# Fitting a nanobody to a DUF3006 protein

A surface of strands and loops poses a double chemical problem. Its exposed hydrophobic side chains favor being covered, but any backbone group buried along with them loses water and needs a new hydrogen-bond partner. Here a nanobody faces such a surface on a DUF3006 domain-containing protein from Bacillaceae.

Target: MNKYRLDRFEGTFAILVHEEAGGNELPVLKERLVASAKPGDILIIDFDSMGSLKHVEILPEVKKMENA

Starting nanobody: QVQLVESGGGSVQAGGSLRLSCAASGQTSSIVAYGWFRQAPGKEREGVAALMPVGGGTYYADSVKGRFTVSLDNAKNTVYLQMNSLKPEDTALYYCAAATVFKGYLMREEGYDYWGQGTQVTVSA

Structure prediction before any mutation:
């Protein structure tokens, strides 16, 4: 299961951060994400066996978190 | 920005092995995906293998699974394609490609912004 935090938008890109890989950034075309995704959301991103984006899901929030 | 140079192509008999190399230079820390593609005469270029440096994922076309392995040497910014059990059908010009933004596809040409010049692989029966 690949978890990413949506950090910010930069123009046509969404900047994702891989939570378990030391915070490396992954720019993604924002049109590839679900329309409701916003900064602060945790995303589950699944790939098919050919490396195409298969599924993007926003994890339900258990509690609001205000972190810098 | 990013330059890619392939090497390691050549001629080999069916059943043989070759290892292709793709040396990346320039702003290599911005690369989020590498892909290997191939184009046989008269055919469209097709994805063969792909790798994402962060997260470590590797991906393969069904036609090469179990025979080809893509890998990355981070210290050298060099991507390899180890090709085993080669068949005449693998004969093609092989290209390395890189992207600095993930566009949703790793095995499609549209996913990549930077391309090498290609290296020829010829497999004789």
């Amino acid at each position: 299961m690949n978890k990413y935090r949506l950090d910010r938008f930069e123009g046509t890109f969404a900047i994702l951060v891989h939570e378990e890989a030391g915070g490396n950034e992954l720019p993604v075309l924002k049109e590839r994400l679900v329309a409701s995704a916003k900064p602060g959301d945790i995303l589950i991103i699944d790939f098919d066996s050919m490396g195409s984006l298969k599924h993007v899901e926003i994890l339900p929030e258990v509690k609001k978190m205000e972190n810098a | 920005q990013v330059q890619l140079v392939e090497s390691g192509g050549g001629s080999v008999q069916a059943g043989g092995s070759l290892r292709l190399s793709c040396a990346a230079s320039g702003q290599t820390s911005s690369i989020v995906a590498y892909g290997w593609f191939r184009q046989a005469p008269g055919k469209e270029r097709e994805g063969v293998a792909a790798l994402m440096p962060v997260g470590g994922g590797t991906y393969y076309a069904d036609s090469v699974k179990g025979r080809f392995t893509v890998s990355l040497d981070n210290a050298k910014n060099t991507v390899y394609l180890q090709m085993n059990s080669l068949k005449p059908e693998d004969t093609a010009l092989y290209y390395c490609a890189a992207a600095t933004v993930f566009k949703g596809y790793l095995m499609r040409e549209e996913g990549y912004d930077y391309w090498g010049q290609g290296t020829q692989v010829t497999v004789s029966a």

However plausible they look, all structures and binding effects here are computed, not measured. Numbering is sequential along each chain and follows no antibody scheme.

At the start, the nanobody's CDR3 forms backbone hydrogen bonds with target P27, L29, G51 and L53. CDR1 touches target L26, and CDR2 covers a patch that includes L26 and F47. Each mutant is built on and compared with the best so far, called the working design.

## 1. Y105→F/L106→K

What happens when Y105→F/L106→K removes a hydroxyl from CDR3 and adds a charge? The mutant greatly underperforms the start in silico and has no reliable binding pose. Binder Y105 hydrogen-bonds to target R32, which phenylalanine cannot do, and L106 lies against target G51, where a charge may be costly to bury. Either change could be responsible.

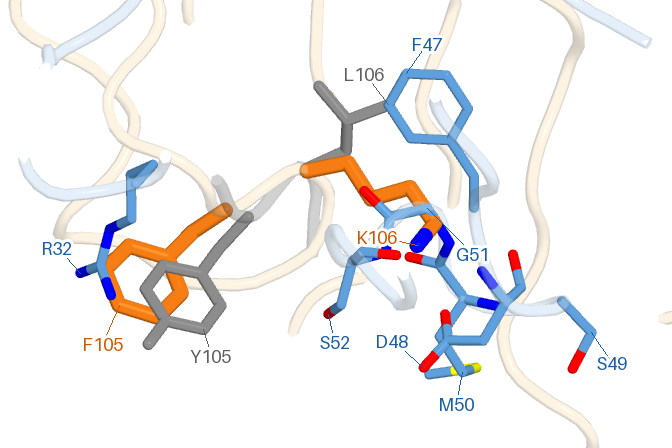
Y105→F/L106→K is laid onto the earlier pose near target R32 and G51, with old side chains gray, new ones orange and target residues blue. Only one of the repeated predictions is pictured each time, with dashes for its possible hydrogen bonds; some don't hold up in repeat predictions, and the text doesn't count them.

## 2. Y59→M/G104→D

How does Y59→M/G104→D fare? It underperforms by a wide margin, and its placement is uncertain. In CDR2, methionine replaces a ring that covers target F47, M50 and G51. In CDR3, aspartate adds bulk and charge where G104 pairs with the backbone of target L53. Both lost packing and crowding are plausible.

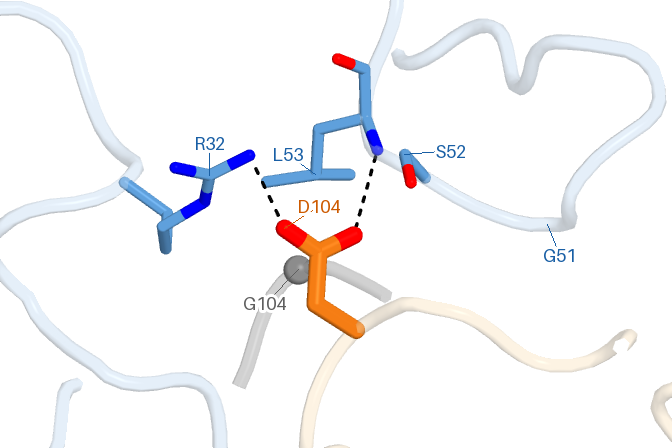
G104→D is shown near target R32, S52 and L53.

## 3. Y59→D/L106→F

What if Y59→D/L106→F takes a ring from CDR2 and gives one to CDR3? The mutant underperforms severely, with no dependable pose. Aspartate seems a poor substitute for tyrosine against the hydrophobic target F47 and M50, though the larger side chain beside target G51 may also interfere.

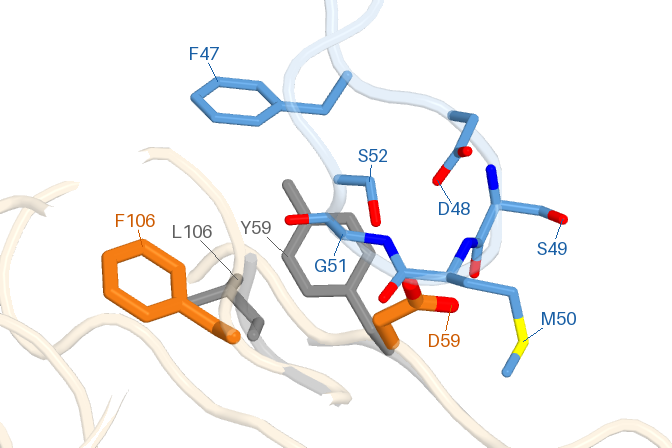
Y59→D/L106→F is laid onto the earlier pose beside target F47 through S52.

## 4. V32→I/F102→Y

What comes of two small additions, V32→I/F102→Y? The mutant outperforms the start in silico and becomes the working design. In CDR1, I32 rests on target L26 as valine does, with an extra carbon to offer.

In CDR3, Y102 keeps the backbone bonds to target P27 and L29 and the ring packing against V28, F47 and L53. Its new hydroxyl bonds to the backbone of target G51 and L53, while binder L106 loses its bond to G51. Tyrosine appears to suit a hydrophobic recess edged with polar backbone, but the gain belongs to the pair of changes.

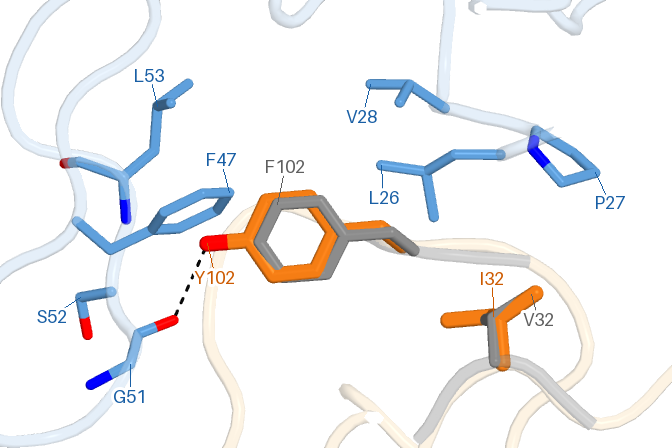
V32→I/F102→Y is shown with target L26, V28, F47, G51 and L53.

## 5. I32→Y/T100→I

Is there room for I32→Y/T100→I? The mutant greatly underperforms the working design and cannot be placed with confidence. A tyrosine ring may be too large for the space I32 fills against target L26. Binder T100 only grazes target P27, but replacing it could disturb the shape of CDR3.

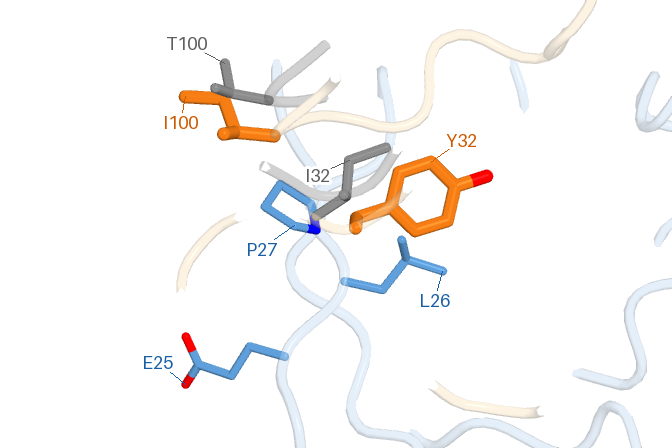
I32→Y/T100→I is shown beside target E25, L26 and P27.

## 6. G104→A

How much does the single methyl of G104→A matter? The mutant underperforms heavily in silico. A104 retains the backbone bond to target L53 and adds packing against R32 and L53. Elsewhere, binder Y105 leaves target S52 and binder V54 reaches target H18.

These contacts hardly explain so large a loss. The loop may need a backbone conformation or a close approach that is easy only for glycine.

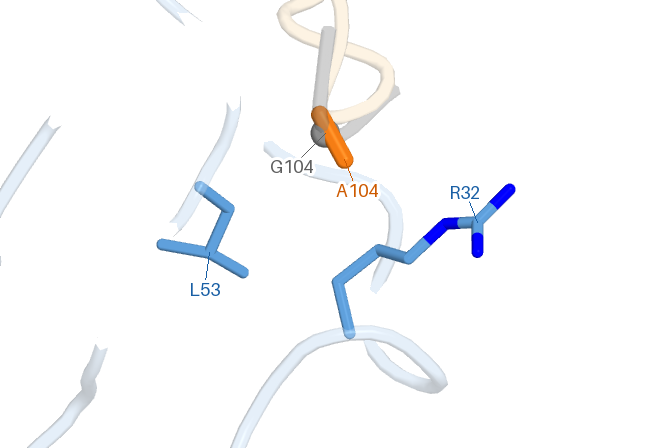
G104→A is shown with target R32 and L53.

## 7. T100→K

Does T100→K, at the fringe of the interface, make a difference? It outperforms the working design in silico and is carried forward. Lysine, like threonine, merely brushes target P27, so direct contacts offer no explanation. Longer-range attraction to this net acidic target is one possibility.

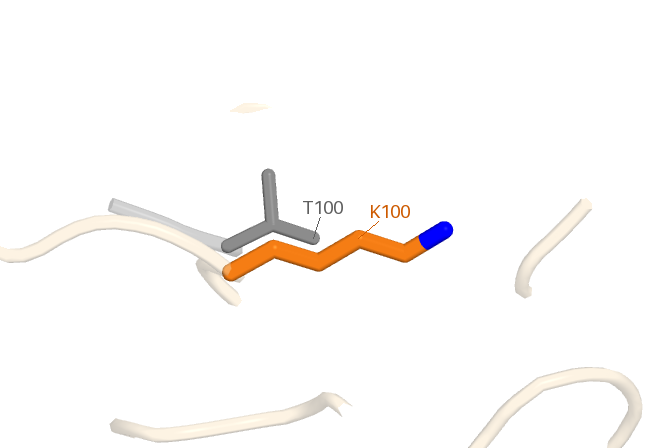
T100→K is shown with no target residue close enough to draw.

## 8. Y59→D/Y102→F

What follows when Y59→D/Y102→F replaces two tyrosines? The mutant underperforms sharply and lacks a trustworthy pose. It gives up the hydroxyl that bonds to target G51 and L53, along with the ring covering target F47 and S49 through G51. Since the starting nanobody docks with F102, and mutant 3 also carries D59, aspartate is the likelier cause of the lost pose.

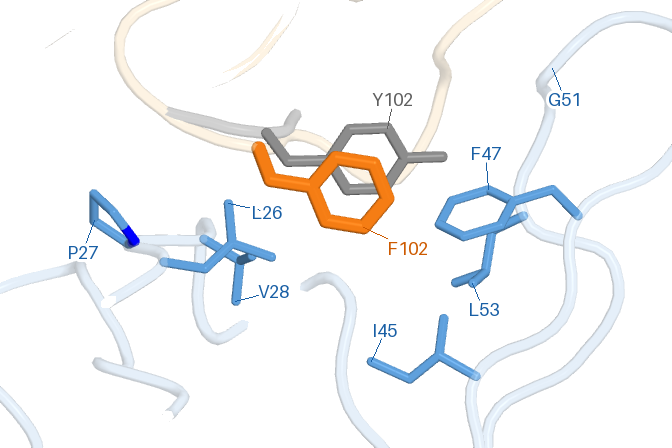
Y102→F is shown among target V28, F47, G51 and L53.

## 9. K103→L

What does removing a CDR3 charge through K103→L do? The mutant roughly matches the working design, which stays as it is. Leucine lies against target L29 as lysine does, and the hydrogen bond to target R32 survives because it uses the binder's backbone. Binder V101 loses touch with target V28 and L29 at no evident net cost.

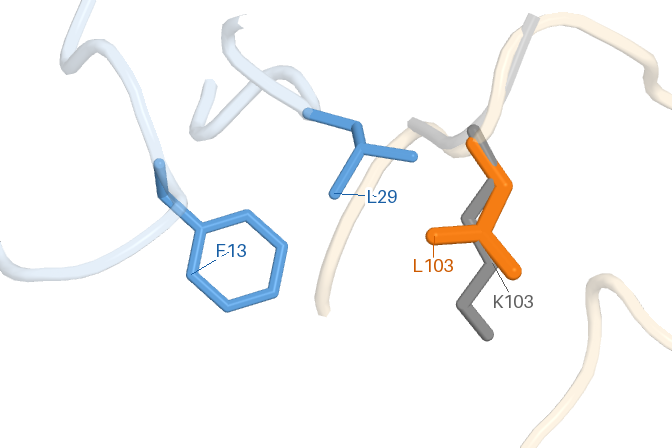
K103→L is shown beside target F13 and L29.

## 10. K103→L/G111→A

And with a second CDR3 change, K103→L/G111→A? Performance is again about level, and the mutant is set aside. L103 and V101 behave as in mutant 9, and binder V54 picks up target H18. Neither glycine nor alanine at 111 touches the target steadily, so this methyl appears neutral here.

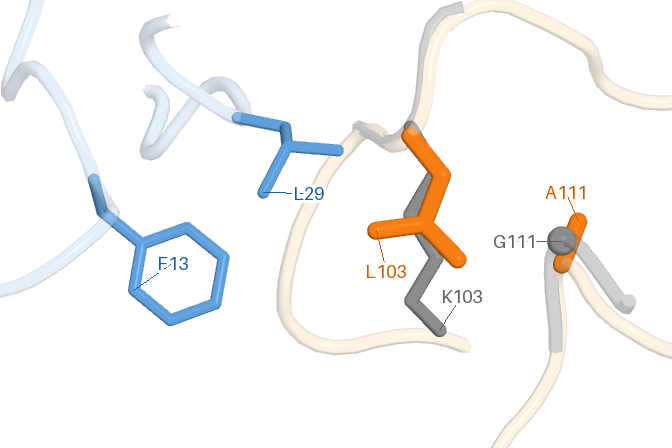
K103→L/G111→A is shown with target F13 and L29.

## 11. G55→R/V101→P

How does the interface respond to G55→R/V101→P? The mutant falls far short in silico, with no clear pose. Binder V101 sits against target F13, P27, V28 and L29, and proline could distort the backbone pairing of neighboring Y102. Arginine might also crowd CDR2, where G55 skims target M1, Y4 and H18.

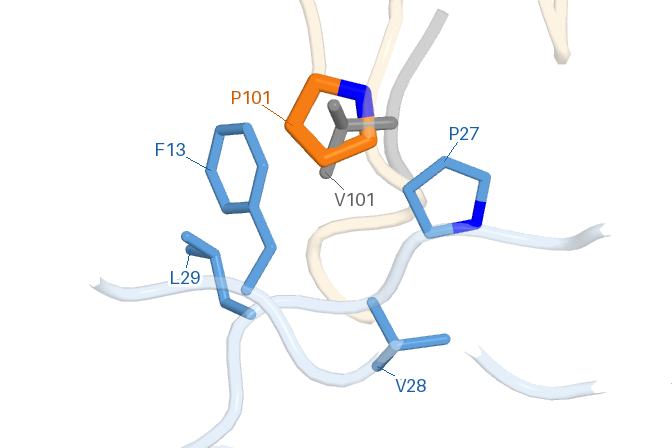
V101→P is shown with target F13, P27, V28 and L29.

## 12. G104→P

Does stiffening CDR3 with G104→P help or hurt? It underperforms drastically, leaving the pose unresolved. Proline restricts the backbone and removes the amide hydrogen just where G104 pairs with target L53. Together with the alanine result, this suggests that the position needs glycine's small size or conformational freedom.

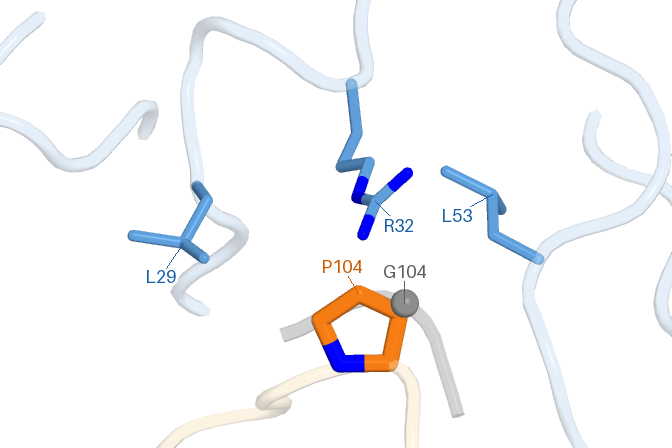
G104→P is shown near target L29, R32 and L53.

## 13. P53→L/G111→A

What is the effect of P53→L/G111→A, in the binder's CDR2 and CDR3? The mutant outperforms the working design in silico and takes its place. Neither position contacts the target steadily, before or after. Nearby, however, binder V54 gains a backbone hydrogen bond to target Y4 and packing on L26, and binder G56 gains a backbone bond to target N2. Binder V101 slips off target L29.

Removing proline may let CDR2 settle against the target. The apparent neutrality of A111 in mutant 10 supports that reading, although P53→L is not tested alone.

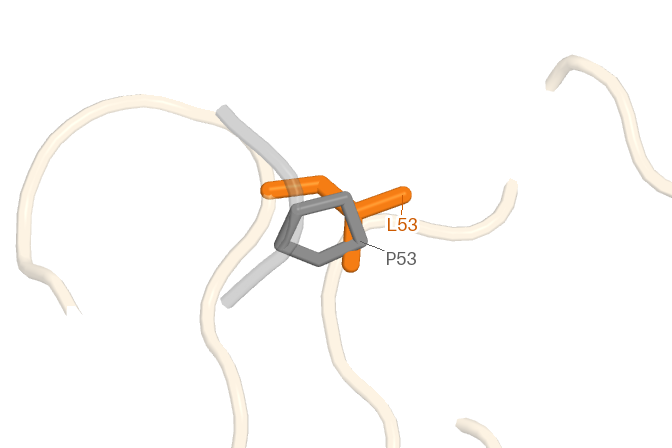
The binder's P53→L is shown with no target residue near enough to draw.

## 14. M107→F

Does an aromatic ring, M107→F, change anything? The mutant performs about the same, so methionine stays. Either side chain rests on target M50, suggesting some latitude in hydrophobic shape. Binder V54 gains target H18, while binder Y59 and Y105 lose target S49 and S52, respectively.

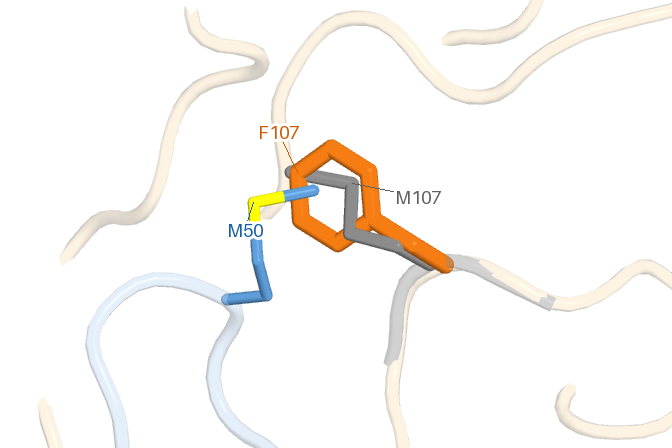
M107→F is shown beside target M50.

## 15. G56→R/Y105→F

Where does G56→R/Y105→F lead? It underperforms the working design in silico. R56 loses glycine's backbone bond to target N2. Binder V54 also loses its bond to target Y4, though it gains contact with H18, and binder M52 leaves target L26. By now Y105 only packs against target S52, as F105 also does, so the contacts point toward a disturbed CDR2.

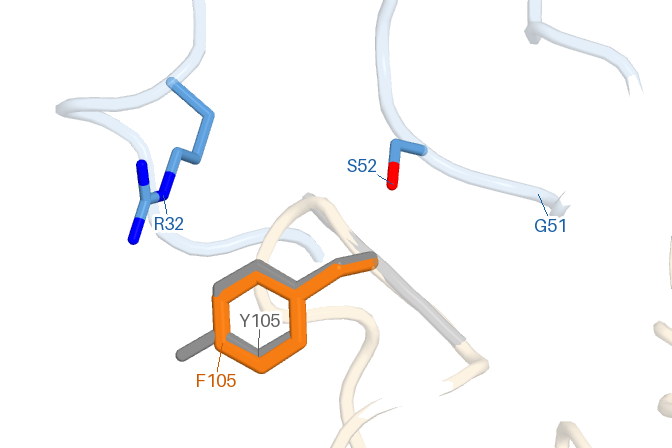
Y105→F is shown near target R32, G51 and S52.

## 16. M52→A/Y59→F

What results from trimming CDR2 with M52→A/Y59→F? The mutant underperforms by a large margin. Alanine cannot reach target L26 and F47, which methionine spans, whereas F59 keeps tyrosine's packing partners. Gains elsewhere, including a restored bond between binder L106 and target G51, do not compensate. Lost hydrophobic cover is the likelier cause, but the missing hydroxyl may matter too.

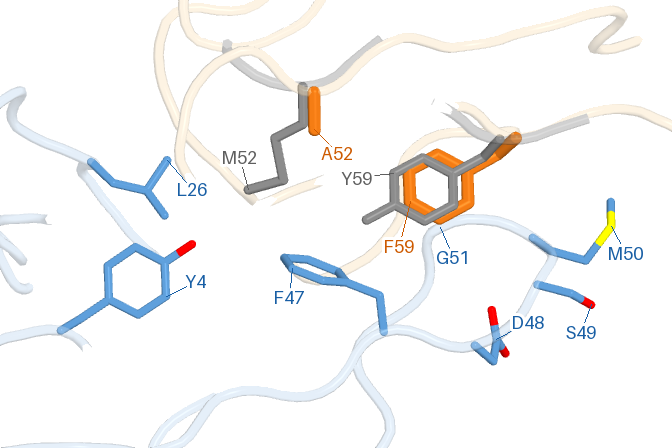
M52→A/Y59→F is shown with target L26, F47, S49 and M50.

## 17. V101→Y/K103→W

How do the large rings of V101→Y/K103→W perform? The mutant is on a par with the working design and is not adopted. Y101 keeps valine's contacts with target F13 and P27, while W103 keeps lysine's and adds target F13. Binder Y60 gains a backbone bond to target S49 and binder Y102 gains packing on target L53, but binder M52 leaves target L26. Extra contact need not improve predicted binding.

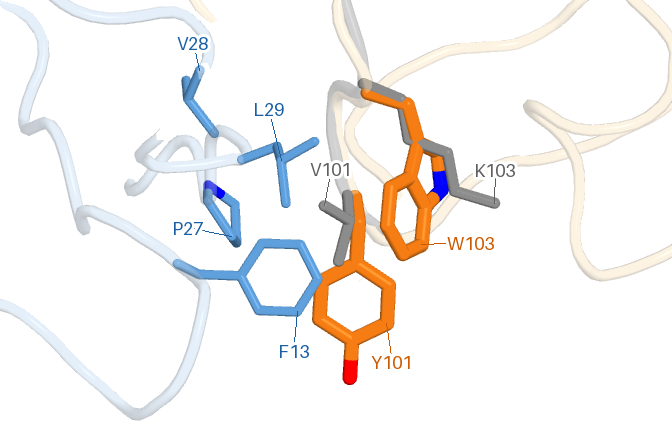
V101→Y/K103→W is shown with target F13, P27 and L29.

## What this target wants

The best design overall is mutant 13, which carries V32→I/P53→L/T100→K/F102→Y/G111→A. It far outperforms the start in silico, and its interface is predicted with confidence.

Final nanobody: QVQLVESGGGSVQAGGSLRLSCAASGQTSSIIAYGWFRQAPGKEREGVAALMLVGGGTYYADSVKGRFTVSLDNAKNTVYLQMNSLKPEDTALYYCAAAKVYKGYLMREEAYDYWGQGTQVTVSA

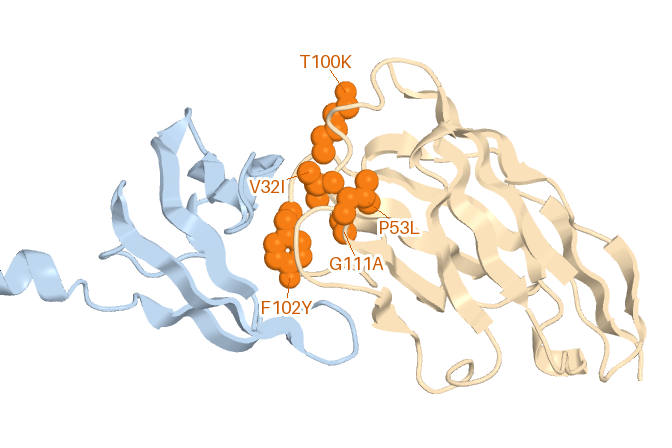
The final complex shows the target in pale blue and the binder in pale orange, with side chains that differ from the start as orange spheres.

The predictions favor a CDR3 that pairs with the target's backbone. At its center are tyrosine at 102, whose ring covers target V28 and F47 while its hydroxyl meets backbone groups, and glycine at 104. They also favor hydrophobic cover for target L26, F47 and M50, supplied by a medium aliphatic side chain at binder 32, methionine at 52 and tyrosine at 59, though the evidence there comes from paired changes.

Around that core, the predictions prefer lysine at 100 and a CDR2 whose backbone reaches target N2 and Y4, as it does with binder L53 and G56. Positions 101, 103 and 107 accept large hydrophobic side chains without clear benefit. The clearest thing to avoid is replacing G104. Paired changes also argue against aspartate at 59, a shortened side chain at 52, a bulky ring at 32, proline at 101 and arginine in place of G55 or G56.